A tryptophan on one of the target's strands stands out in this site, with a glycine-rich stretch, several other aromatic rings and a scattering of arginines making up much of the rest. The target is a Nudix hydrolase domain-containing protein, and the binder is a three-helix minibinder of 65 residues. All structures and outcomes here come from a structural model, so they are plausible predictions that no measurement has verified.

Target sequence: MANRQLRVAAYAVCIQDSRILLARWVGPDSKLWTMPGGGIRHGEDPYDAAIREVEEETGYTVEIDDLLGIDSVHHRYARRRGRDADFHGLRVVYTAHVVGGQLRHETNGSTDQAAWIELDRVAELPRVPLVDIALSLHQTRPAQGRVQTPA

Starting binder: DEFTEEEEDDMDEILEIMFSSPKLVELFEALRLEFIKKNGPGVDVKYLRKFFKYLRKELDEVLKR

The tryptophan is target W25, which meets binder helices 2 and 3. Helix 2 runs across the target's strands, while helix 1 lies along target Y77 and R79. Each variant is made from the incumbent, the best design so far.

## E26W and L27F

The helix 2 pair E26W and L27F comes out far behind in the prediction. Binder E26 normally hydrogen-bonds to target Y11 and T34, and binder L27 rests on target W25. With both enlarged, the model cannot place the binder reliably. Crowding and lost hydrogen bonds are plausible causes, but neither mutation can be blamed alone.

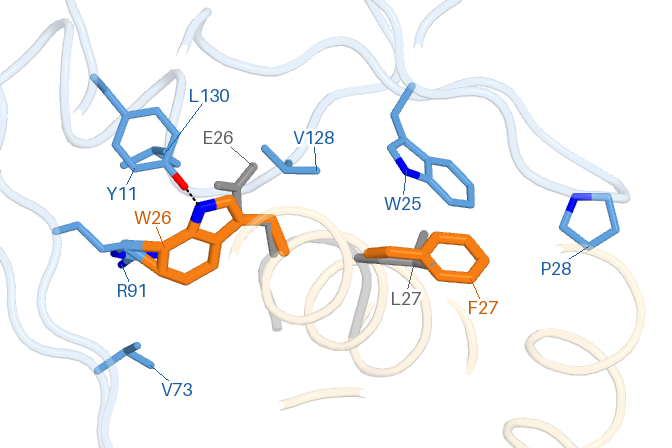
E26W and L27F, with old side chains in gray, new ones in orange, and target residues including Y11, W25 and V128 in blue. The close-ups each come from a single predicted structure, whose polar contacts are dashed; the text goes by what most predictions agree on, which may be fewer bonds.

## K23T and L33T

Together, K23T and L33T are predicted to weaken binding greatly. From helix 2, binder K23 reaches the backbone of target M35 and G37 and forms a salt bridge with target E57, while binder L33 leans on target P129. Threonine has neither lysine's reach nor its charge, which may help explain why no dependable complex emerges.

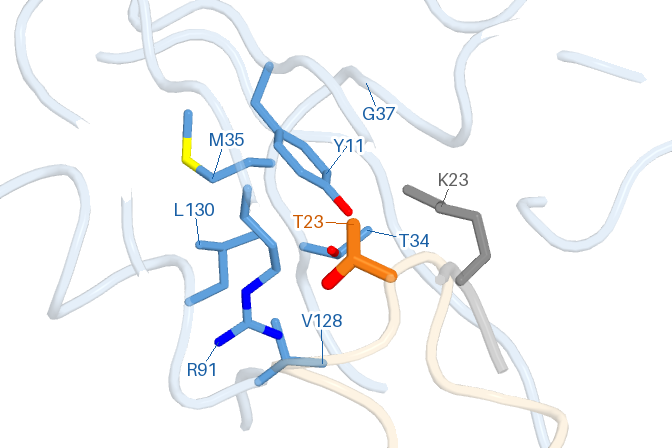
K23T laid onto the incumbent's pose, near target T34, M35 and G37.

## E26A

E26A alone is far inferior by the score. Alanine removes the carboxylate that bonds to target Y11 and T34, along with most of the side chain lying against target V128, and the binder's placement becomes uncertain. Since alanine should crowd nothing, I infer that the glutamate itself contributes.

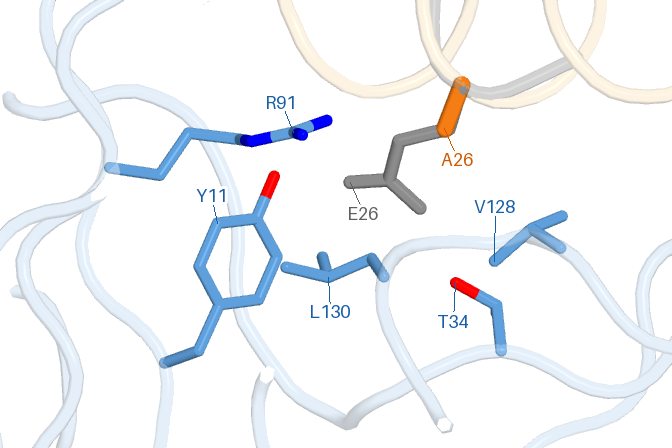
E26A among target Y11, T34, R91 and V128.

## E2R

With E2R, the modelled interaction is essentially unchanged, and the starting design stays. Either side chain in this N-terminal loop only grazes target R80. Contacts with target R79 shift from binder E8 and M11 toward binder D12, apparently at little net cost.

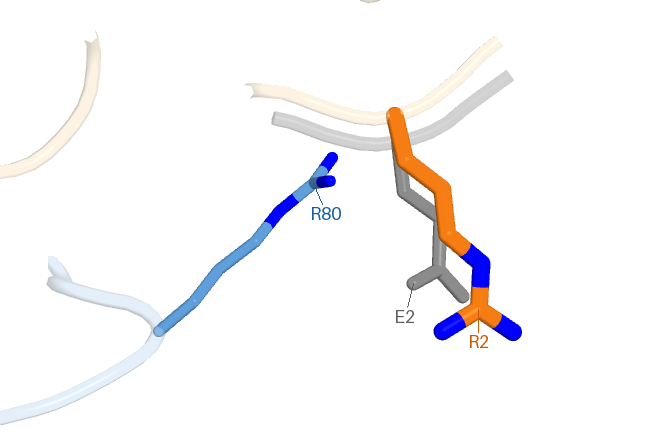
E2R beside target R80.

## F19A

F19A, in helix 1, comes out about level and is not kept. The phenylalanine sits against target H75, Y77, A85 and F87, whereas alanine retains only F87. Binder E29 also loses its hydrogen bond to target H75. The contacts do not explain why so much packing is dispensable.

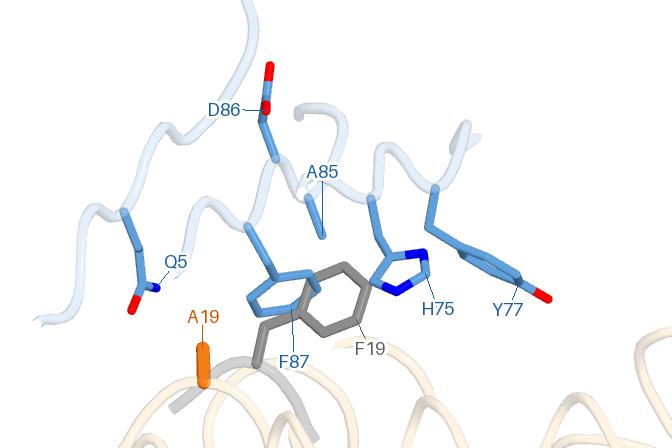
F19A facing target H75, Y77, A85 and F87.

## K23Y and R65I

The modelled interaction gets much weaker with K23Y and R65I. Tyrosine cannot reproduce binder K23's salt bridge to target E57, and the change at the binder's C-terminus replaces an arginine that touches target V26. No trustworthy pose results. Losing the lysine again makes it a suspect, though both of its replacements come with a second mutation.

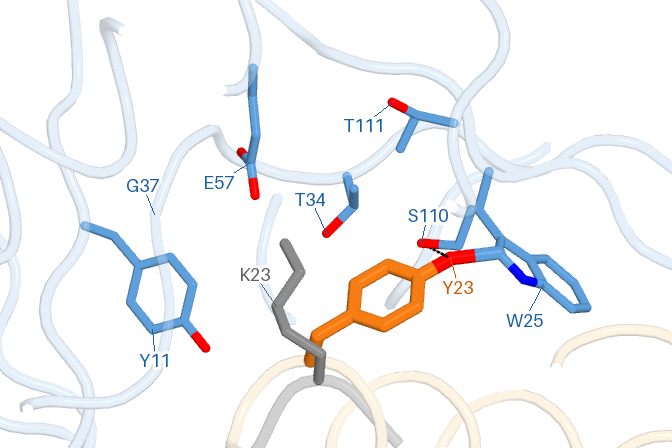
K23Y near target W25, G37 and E57.

## E29R and R65V

Combining E29R with R65V leaves the variant far behind in the prediction. Binder E29, in helix 2, hydrogen-bonds to target H75 and pairs with target R91, so an arginine here would face a like charge. That could explain the failure to dock convincingly, although disturbing binder R65's contact with target V26 may contribute.

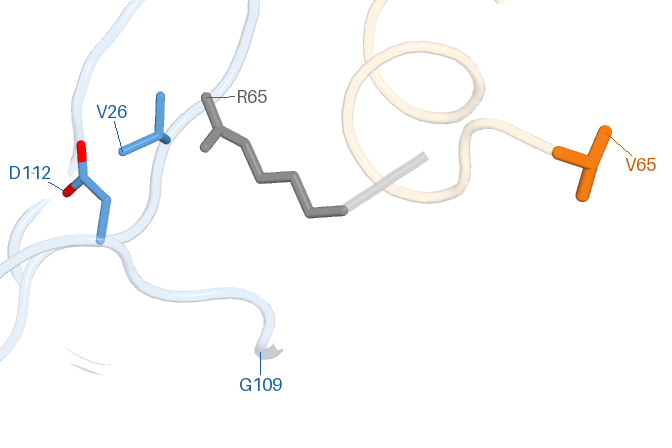
R65V laid onto the incumbent's pose, with target V26, G109 and D112.

## E29Y

On its own, E29Y is predicted to weaken binding sharply. A bulky neutral ring replaces the carboxylate that engages target H75 and R91, and the model finds no arrangement it trusts. This isolates binder position 29 as sensitive, probably to both charge and fit.

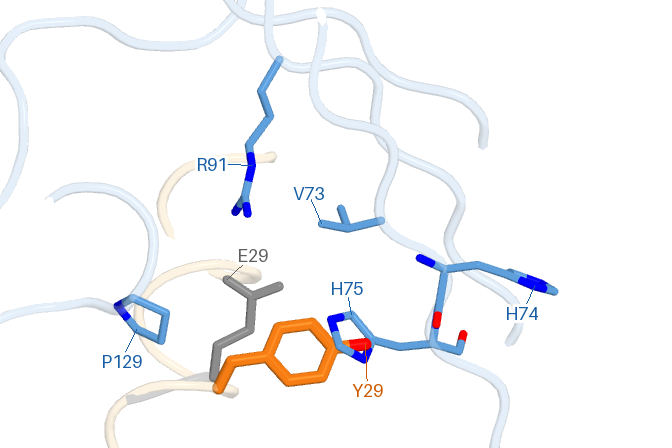
E29Y laid onto the incumbent's pose, near target H75, R91 and P129.

## E26H and K57N

The variant carrying E26H and K57N is greatly inferior by the score. Histidine is a poor mimic of the carboxylate facing target Y11 and T34, and asparagine in helix 3 cannot keep binder K57's salt bridge to target D29. The binding mode is again unresolved. Given E26A, the change at binder position 26 could be enough.

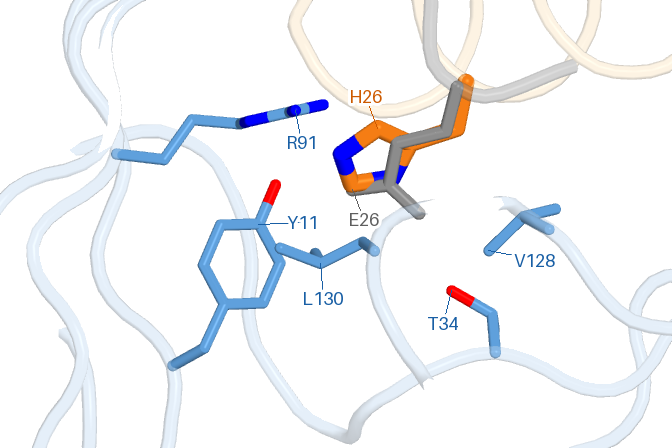
E26H among target Y11, T34, R91 and V128.

## F19M and P22D

F19M with P22D makes no clear difference to predicted binding, so neither is carried forward. The methionine keeps contact with target H75 and F87. The aspartate, early in helix 2, gives up packing against target R7 and hydrogen-bonds to the backbone of target G39. Gains and losses may simply cancel.

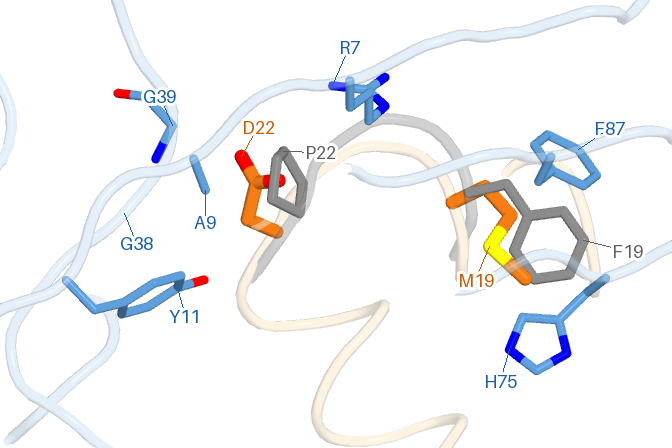
F19M and P22D with target R7, A9, G39, H75 and F87.

## E29F

E29F comes out behind in the prediction. The ring still lies against target H75, but the hydrogen bond to it, the salt bridge to target R91 and the contact with target P129 all go. Binder E26 picks up target R91, perhaps softening the loss. Glutamate again seems the better match, though it is unclear why tyrosine fares worse than phenylalanine.

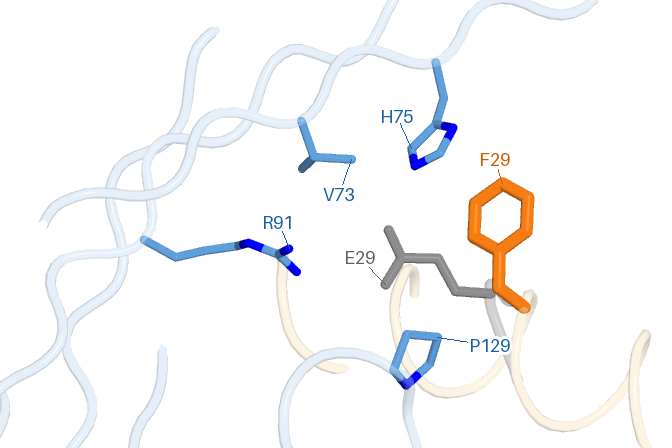
E29F beside target V73, H75, R91 and P129.

## E34Q

E34Q is predicted to strengthen binding, and this variant becomes the incumbent. The helix 2 glutamate has no lasting target contact, while glutamine brushes target S30, L32 and P126. Elsewhere, binder F52 replaces binder F19 against target Y77. Such light contacts explain little, but shedding a charge may help this acidic binder approach the target loop that carries D29.

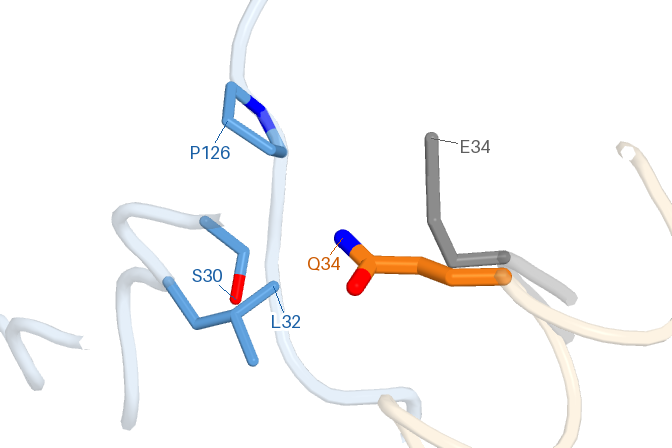
E34Q near target S30, L32 and P126.

## V25A

Adding V25A leaves the score about where it is, and the incumbent keeps its valine. Both side chains reach target F87 from helix 2, so a methyl group seems sufficient. Binder E29 loses its polar bonds to target H75 and R91 without an evident penalty, a warning that those bonds may not fully explain the preference for glutamate there.

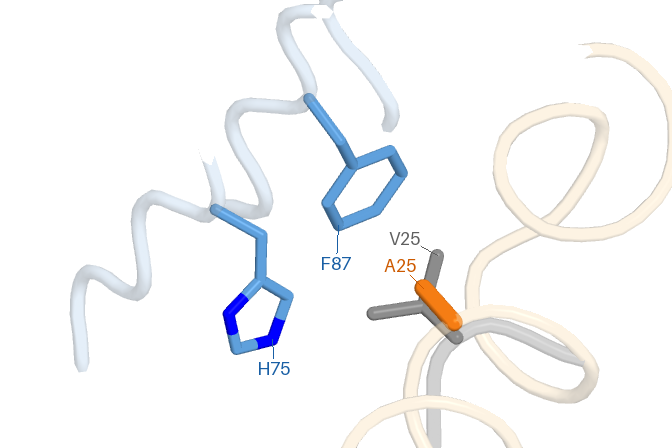
V25A beside target H75 and F87.

## E16K and V62D

With E16K and V62D, the modelled interaction gets stronger, and both join E34Q in the incumbent. Binder position 16, in helix 1, makes no persistent target contact with either side chain. In helix 3, binder D62 swaps valine's packing against target W25 for hydrogen bonds to target W25 and S110, whose indole NH and hydroxyl suit a carboxylate.

Around it, binder L59 settles onto target W25, binder L31 meets target L32, and binder E58 gains a bond to the backbone of target S30. Some contacts go, including binder E26's bond to target T34. The aspartate offers the more visible explanation, but no variant separates it from the charge reversal at position 16.

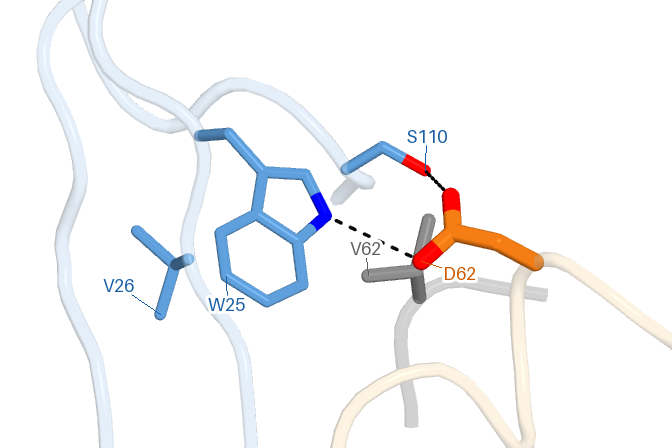
V62D with target W25, V26 and S110.

## E58Q

E58Q falls far behind the incumbent in the prediction. Binder E58, in helix 3, hydrogen-bonds to the backbone of target D29 and S30 and to the S30 side chain, whereas glutamine only skims this loop. Binder L59 and D62 also lose their contacts with target W25. The carboxylate's ability to accept hydrogen bonds apparently outweighs any repulsion from target D29.

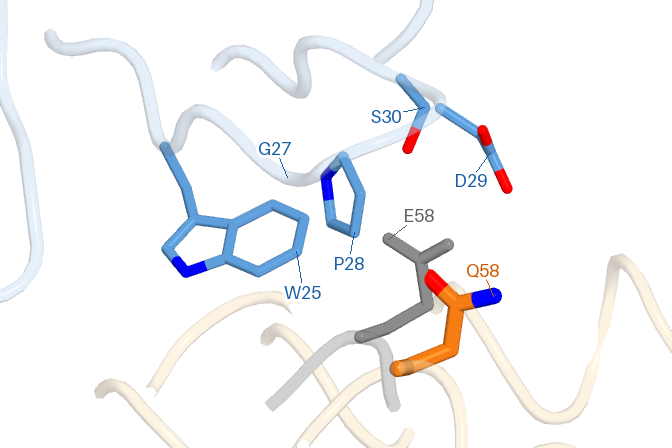
E58Q beside target P28, D29 and S30.

## Q34M

By the score, Q34M is far inferior. Methionine grazes target S30 and L32 much as glutamine does, but no longer reaches target P126. Helix 1 loses packing against target H75 and Y77, and binder E58 loses its bond to the backbone of target D29. A polar amide may suit this edge better, though the local contacts hardly account for so large an effect.

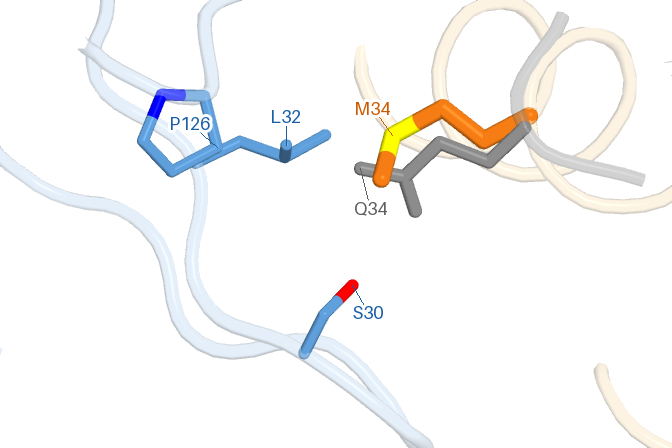
Q34M near target S30, L32 and P126.

## E2Y and E58S

Predicted binding weakens greatly with E2Y and E58S. Binder position 2 stays clear of the target before and after. Serine at binder position 58 seems too short to reach target D29 and S30, and binder A30 and L31 come away from target L32. The earlier E2R and E58Q results point toward the serine, without isolating it.

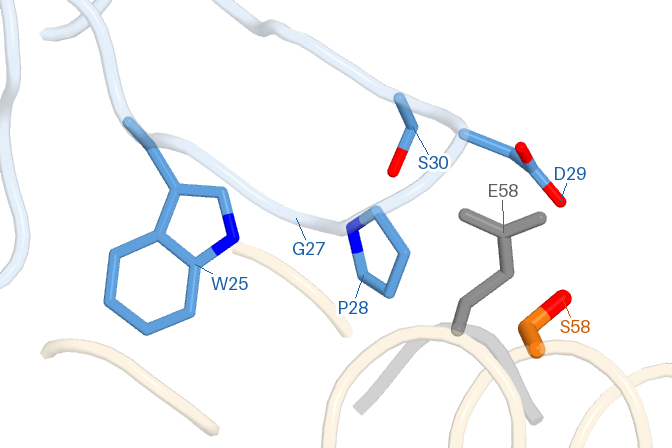
E58S beside target P28, D29 and S30.

## What the target wants

The best design carries E16K, E34Q and V62D. It comes out far ahead of the start in the prediction, with a confidently modelled interface.

Final binder: DEFTEEEEDDMDEILKIMFSSPKLVELFEALRLQFIKKNGPGVDVKYLRKFFKYLRKELDEDLKR

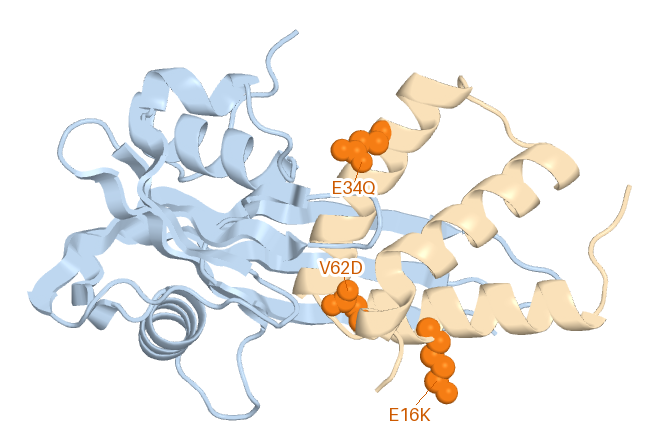
The final complex, with the target in pale blue, the binder in pale orange, and the E16K, E34Q and V62D side chains as orange spheres.

The predictions favor well-placed charges on binder helix 2: glutamate at 26 facing target Y11, glutamate at 29 by target H75 and R91, and probably lysine at 23, reaching target E57 and the backbone of M35 and G37. At binder position 34, they prefer a neutral amide to either an acid or methionine.

On helix 3, they favor glutamate at 58 to hold the target loop at D29 and S30. Aspartate at 62, tested only alongside binder K16, bonds to target W25 and S110 while binder L59 covers the tryptophan ring. Binder positions 2, 19 and 25 are more forgiving.

The changes to avoid are aromatic rings at the charged helix 2 positions, and trimming or neutralizing the hydrogen-bonding glutamates, even the one that sits beside a target acid.